Side-chain replacements in a minibinder against ribosomal protein uS7

The target is a small ribosomal subunit protein uS7 domain-containing protein, and the sequence used here may cover just one domain of it. The site is a mostly helical surface on which hydrophobic side chains lie among charged ones.

Target sequence: MAEQKLSVGALEIFKKALENVRPLVDVRSRRVGGATYQVPMDVSHDHSMIMGMRFLVQSARKRSDHSMINKLLSELMDAYNNKGNAVKLREDRHKVAEANKAFSQFRW

Starting minibinder, 76 residues: SDEEEAADNEALYLAAEFVEVLMEQHGPDELSDPRLQRLRRAARRFARFRRRGELGSPEGRAARAELKRAIAEVVQ

Predicted structure:
């Protein structure tokens, strides 16, 4: 729970949690010669922030806490500690990209 | 796509609401940080254009860009 009464603490929690969940790479579909491939693509800095926030919100919604705010606080604290479902979503995206590494030649 | 943009805008809105709530939970010392003040202002401006359905306007796009910059500043 991020209820500690330190201004640096809240900022640090948000910063580290977001860094732990933002993806650096993802796959995009591309047609090449009539076939469709899942091509690993780097995620821009700005888009990775948005994706990280999306993972946090999506994961928080699945929690059983009483209110949405408690769900978000709990998920944020887990992400700060490099755990929880949002971190898993990031790791899964990276695993899929690695599994499709052979198609990196189709990047655009 | 329109669907991806809508999902991104929702994530930005909810993240902005979350940061606002986090700052309220931590009291007035948290509010003195100029990065957090800029983030709060940007989030409120973005939310205003989103409520009006005007995120596609030039001003709405600027509000979205400003919020993204404010988040980036906080996470650096």
């Amino acid at each position: 729970m991020a209820e500690q009464k330190l201004s640096v603490g809240a900022l640090e929690i948000f910063k580290k949690a977001l860094e732990n969940v933002r993806p650096l790479v993802d796959v995009r579909s591309r047609r090449v010669g009539g076939a469709t491939y899942q091509v690993p693509m780097d995620v821009s800095h700005d888009h990775s922030m948005i994706m990280g926030m999306r993972f946090l919100v999506q994961s928080a919604r699945k929690r059983s806490d009483h209110s949405m705010i408690n769900k978000l606080l709990s998920e944020l604290m887990d992400a700060y500690n490099n755990k929880g479902n949002a971190v898993k979503l990031r790791e899964d995206r990276h695993k899929v990209a690695e599994a499709n590494k052979a198609f990196s030649q189709f990047r655009w | 796509s329109d669907e991806e943009e809508a999902a991104d805008n929702e994530a930005l809105y909810l993240a902005a609401e979350f940061v606002e709530v986090l700052m309220e939970q931590h009291g007035p010392d948290e509010l003195s940080d100029p990065r957090l003040q800029r983030l709060r202002r940007a989030a409120r401006r973005f939310a205003r254009f989103r409520r009006r359905g005007e995120l596609g306007s030039p001003e709405g796009r600027a509000a979205r860009a400003e919020l993204k910059r404010a988040i980036a500043e906080v996470v650096q």

All structures and outcomes described here are computed predictions, and none has been verified by measurement.

The starting binder engages mainly through helices 1 and 4. On helix 1, Asp8 and Glu10 form salt bridges with target Arg54 and Arg61, respectively, while Phe18 rests against target Phe14, Leu72, Leu73 and Leu76. Helix 4 covers target Leu11, Phe14, Leu18, Met49, Ile50 and Met53. Each round makes one or more replacements in the best binder so far, called the incumbent.

Round 1 combines A15L, E30D, R35V and V75F. Due to these replacements, the predicted interaction is undermined. In the incumbent, Ala15 meets target Met53 and Val75 meets target Phe14 and Leu18, while Glu30 and Arg35 make little contact. The variant cannot be placed reliably on the target. Crowding by the larger residues at binder positions 15 and 75 is plausible, but no single replacement can be blamed.

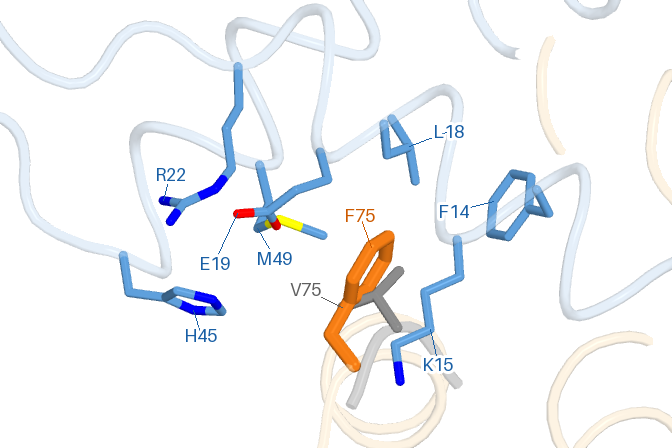
V75F is shown near target Phe14, Leu18 and Met49, with the old side chain in gray, the new one in orange and target residues in blue. In every panel, a dashed line is a polar contact in that particular model; some don't hold up in repeat predictions, and the text doesn't count them.

Round 2 places E10W on the binder, and predicted affinity decreases relative to the incumbent. Tryptophan cannot reproduce the salt bridge from binder Glu10 to target Arg61, and no dependable binding geometry emerges. The charge pair probably helps to position helix 1.

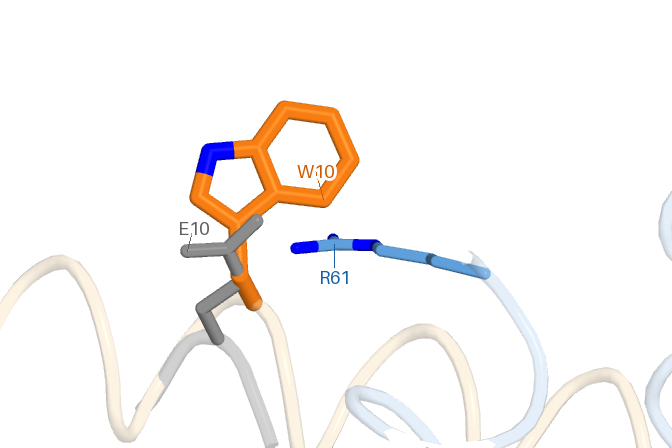
E10W is shown beside target Arg61.

In round 3, if L14W is applied, binding is expected to go up. Binder Leu14 on helix 1 reaches only target Val57, whereas tryptophan also reaches target Met68, Ile69 and Leu72. The broad indole ring appears to cover a hydrophobic patch that leucine leaves partly open. Binder His26 also gains contact with target Leu6. L14W is carried forward.

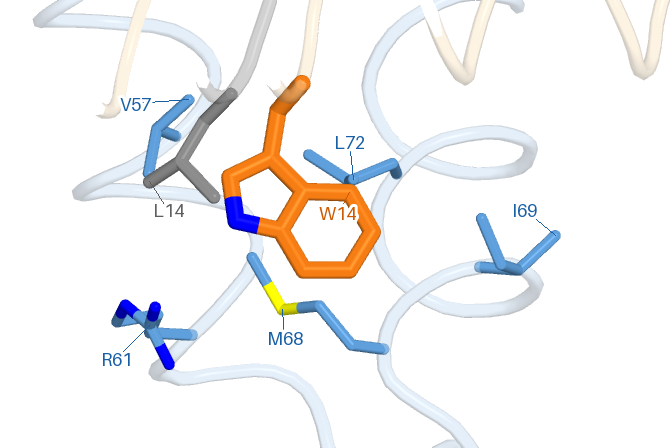
L14W is shown with target Val57, Arg61, Met68, Ile69 and Leu72.

Carrying D8L, E17A, E30D and I71L in round 4, the binder is greatly impaired in predicted binding relative to the incumbent. Beforehand, binder Asp8 pairs with target Arg54, Glu17 grazes target Ile69, Glu30 hydrogen-bonds to the backbone of target Ala10, and Ile71 sits against target Phe14, Met49 and Met53. The variant's placement is uncertain, so lost polar contacts and an altered shape at position 71 cannot be separated as causes.

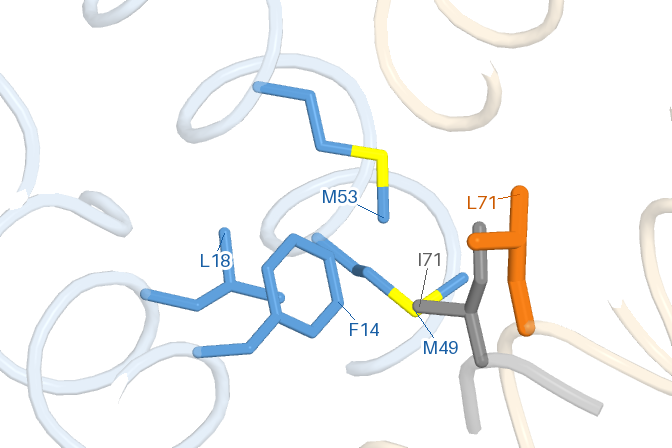
I71L is shown with target Phe14, Leu18, Met49 and Met53.

In round 5, the W14E variant's computed affinity probably sinks far below the incumbent's. Glutamate keeps contact with target Val57 and forms a salt bridge with target Arg61, but gives up target Met68, Ile69 and Leu72. Contacts shift elsewhere too, and binder Asp8 loses its bridge to target Arg54. New charge pairs seem a poor substitute for hydrophobic burial here.

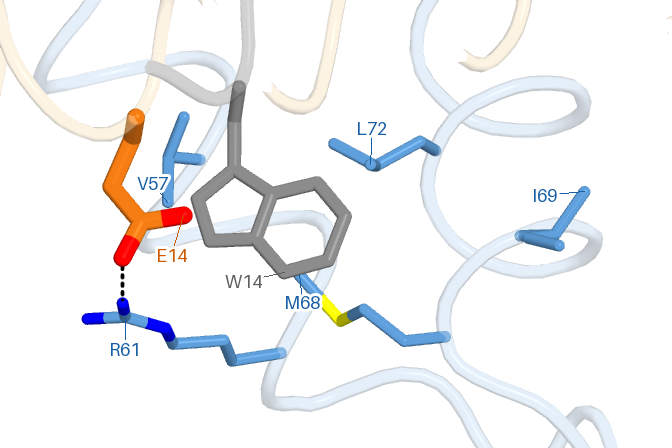
W14E is shown with target Val57, Arg61, Met68, Ile69 and Leu72.

Round 6 introduces K68R, which leaves the modelled interaction essentially undisturbed. Both side chains lie against target Ile50 from helix 4, consistent with one long, basic residue standing in for another. Binder His26 loses contact with target Leu6 at no evident cost. The incumbent is retained.

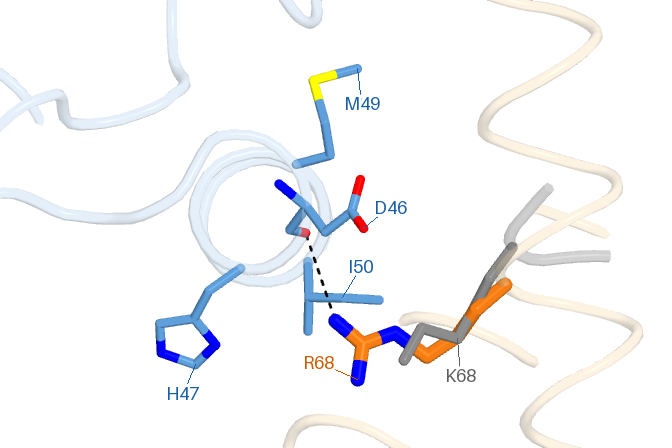
K68R is shown with target Asp46, His47, Met49 and Ile50.

Round 7 puts D8W on the binder, and predicted affinity falls sharply relative to the incumbent. Binder Asp8 touches target Ile50 and pairs with target Arg54, whereas the tryptophan variant finds no reliable bound arrangement. Together with the round containing D8L, this suggests that a bulky, hydrophobic residue is ill-suited to this spot beside the arginine.

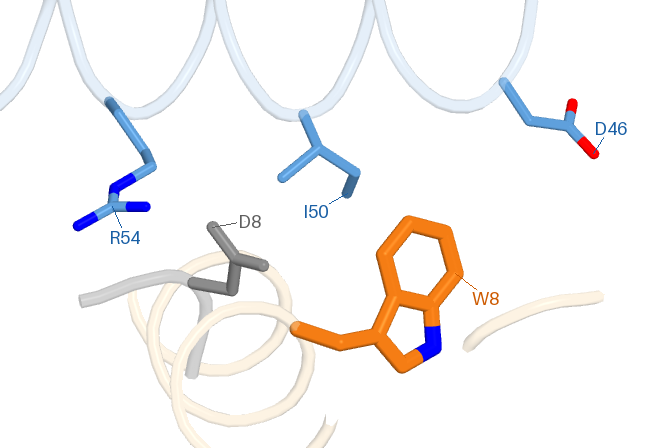
D8W is shown with target Asp46, Ile50 and Arg54.

If V75D is applied, as in round 8, binding is predicted to go down. Binder Val75 on helix 4 rests on target Phe14 and Leu18. Aspartate trades these for a salt bridge with target Arg22 and a hydrogen bond to target His45, and lies near the like charge of target Glu19. Repulsion and lost nonpolar contact probably outweigh the polar gains.

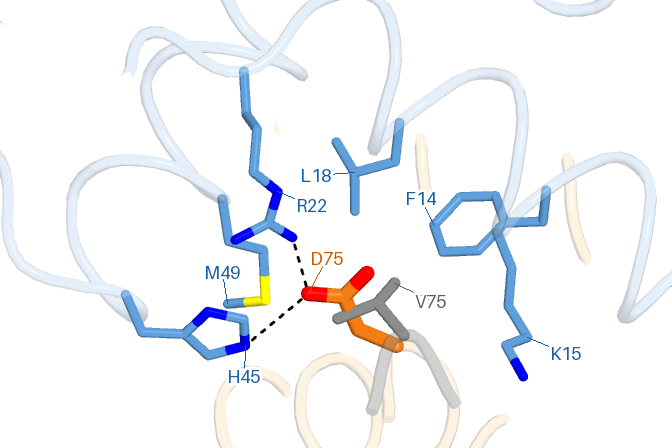
V75D is shown with target Phe14, Leu18, Arg22 and His45.

Carrying I71V in round 9, the binder is about unchanged in predicted binding. Valine is a carbon shorter than isoleucine but keeps the branch next to the backbone, and it still reaches target Phe14, Met49 and Met53. The extra carbon appears to matter little, and the incumbent keeps Ile71.

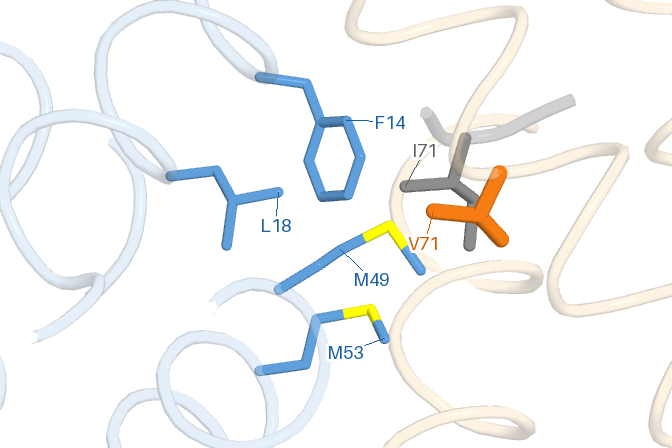
I71V is shown with target Phe14, Leu18, Met49 and Met53.

In round 10, the E10R variant's modelled affinity probably drops below the incumbent's. The salt bridge with target Arg61 disappears, the new arginine finds no lasting partner, and binder Trp14 loses contact with target Ile69. Since both an aromatic and a basic replacement fare worse, negative charge is likely the useful feature at position 10.

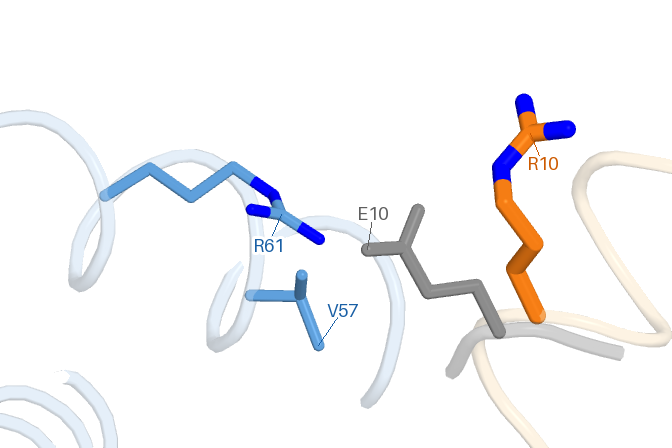
E10R is shown with target Val57 and Arg61.

Round 11 combines D8E, H26A, K68L and V75M. Due to this set, the predicted interaction is reinforced. Binder Glu8 and Leu68 both keep contact with target Ile50, although the salt bridge to target Arg54 is gone. Binder Ala26 gives up the loop histidine's backbone hydrogen bond to target Leu6 and its neighbouring contacts. Binder Met75 lies along target Lys15, Leu18 and Glu19, where valine met target Phe14 and Leu18.

Elsewhere, binder Leu22 gains target Phe14, Glu30 gains a hydrogen bond to the backbone of target Leu11, and Phe18 loses target Leu72. Methionine's flexible, nonpolar reach may help, but its contribution is not isolated. All four replacements are carried forward.

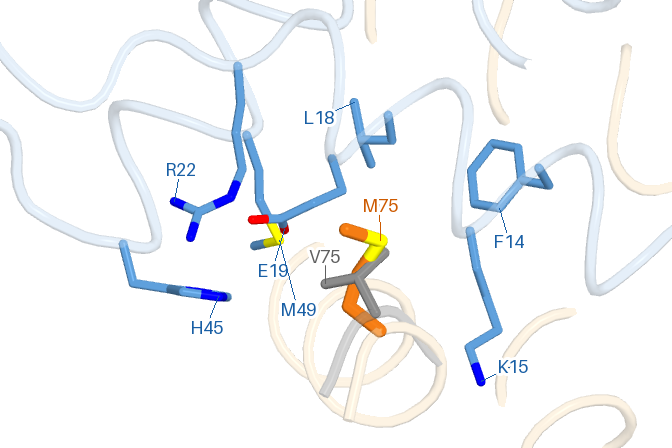
V75M is shown with target Phe14, Lys15, Leu18 and Glu19.

Round 12 places D29R on the binder, and computed affinity roughly matches the incumbent's. Neither side chain at this helix 2 position makes persistent contact with the target, which probably explains why charge reversal is tolerated. The replacement is not kept.

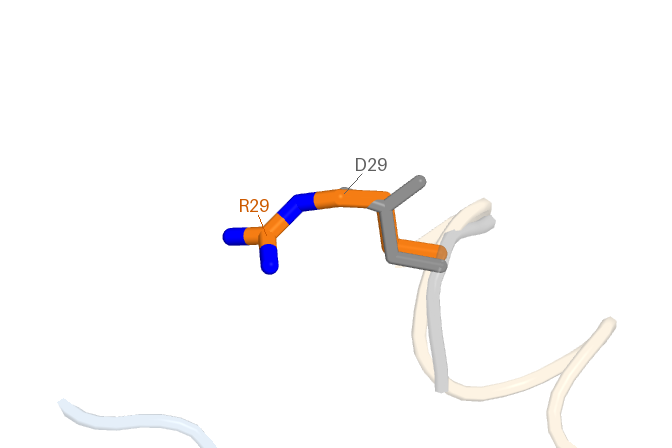
D29R is shown, with no target residue close enough to be drawn.

In round 13, if L22A is applied, binding is expected to rise. Binder Leu22 on helix 1 contacts target Ala10 and Phe14, while alanine only brushes the former. Binder Phe18 now reaches target Ala10 and Leu36 reaches target Leu11, although Trp14 loses target Leu72 and Glu30 loses target Gly9 and Leu11. A smaller residue may let its neighbours settle against the target, but the contacts alone do not explain the gain. L22A is carried forward.

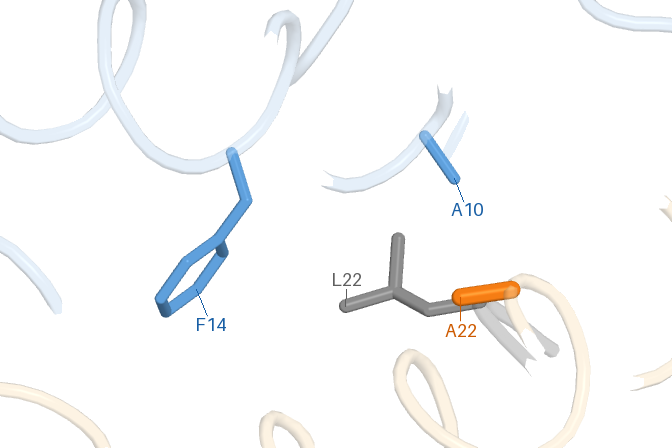
L22A is shown with target Ala10 and Phe14.

Carrying Q25L in round 14, the binder is impaired in predicted binding. Binder Gln25, at the end of helix 1, hydrogen-bonds to the backbone of target Gln4 and Leu6 and lies against target Lys5 and Leu6. Leucine's side chain cannot form these bonds and holds no stable contact, and binder Val21 also loses target Ala2. The amide probably secures the target's N-terminal loop.

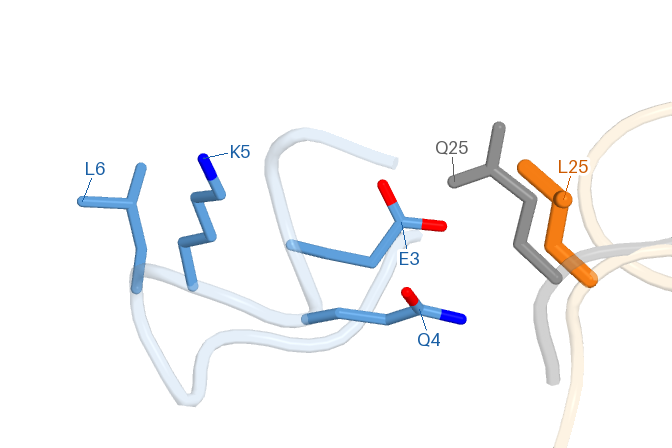
Q25L is shown with target Glu3, Gln4, Lys5 and Leu6.

In round 15, the predicted affinity of the variant with A15Y, E17K, F18M and A22V probably stays level with the incumbent's. Binder Met18 touches target Leu72 and Leu76, whereas phenylalanine spans target Leu6, Ala10, Phe14, Leu73 and Leu76. Also on helix 1, Tyr15 engages target Met53 and Leu56, and Val22 engages target Ala10 and Phe14, where the alanines made scant contact. Binder Lys17, like glutamate before it, only skims target Ile69. Gains and losses may cancel, and the incumbent stands.

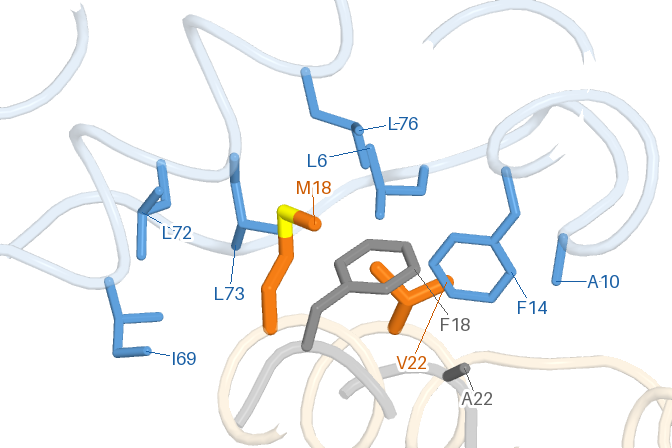
F18M and A22V are shown with target Leu6, Ala10, Phe14, Leu72, Leu73 and Leu76.

Round 16 introduces A7L, and the modelled interaction is largely undisturbed. Leucine on helix 1 leans on target Arg54, which alanine hardly reaches, while binder Arg35 comes near the like charge of target Lys15. The added contact may be minor or offset by repulsion, and A7L is not kept.

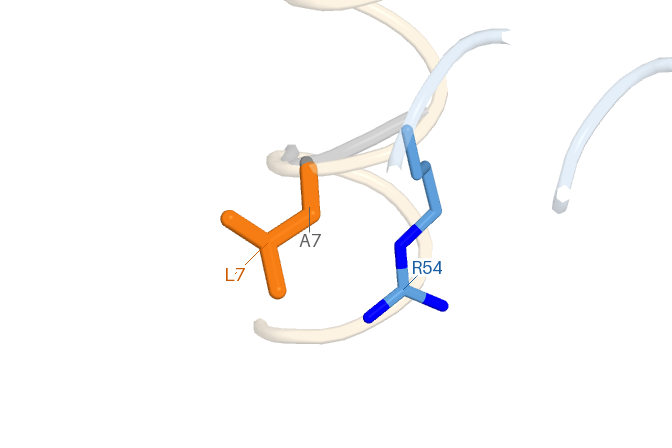
A7L is shown beside target Arg54.

The best design overall is the incumbent from round 13, which carries D8E, L14W, L22A, H26A, K68L and V75M. It is predicted to bind far better than the starting design, and its interface is modelled with confidence.

Final sequence: SDEEEAAENEALYWAAEFVEVAMEQAGPDELSDPRLQRLRRAARRFARFRRRGELGSPEGRAARAELLRAIAEVMQ

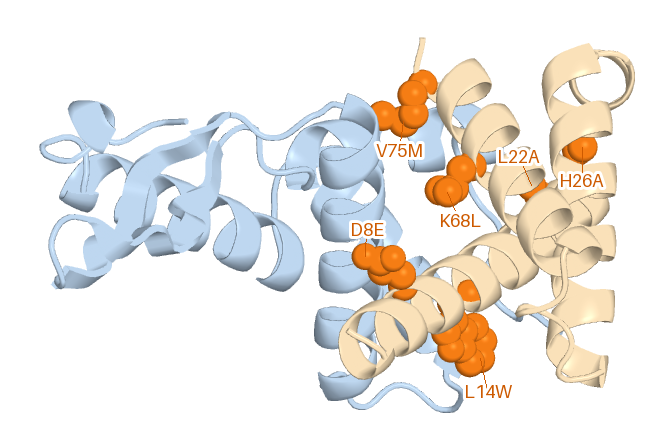
The final complex is shown with the target in pale blue, the binder in pale orange and side chains that differ from the start as orange spheres.

The predictions favor a binder that lays hydrophobic faces of helices 1 and 4 on this target, supported by specific polar contacts. On helix 1, single replacements support tryptophan at position 14 against target Val57 and Met68, glutamate at 10 opposite target Arg61, a small alanine at 22, and glutamine at 25 for the backbone of the target's N-terminal loop. Binder Phe18 makes broad hydrophobic contact, though it is never varied alone. Position 8 appears to suit an acidic residue even without a salt bridge.

On helix 4, the predictions favor isoleucine or valine at position 71 against target Phe14 and Met53, and a nonpolar residue at 75 against target Leu18. Binder Met75 and Leu68 are supported only as part of a group. The predictions argue against bulky hydrophobic residues at binder position 8, loss of the negative charge at 10, acidic residues at 14 or 75, and removal of the hydrogen-bonding side chain at 25.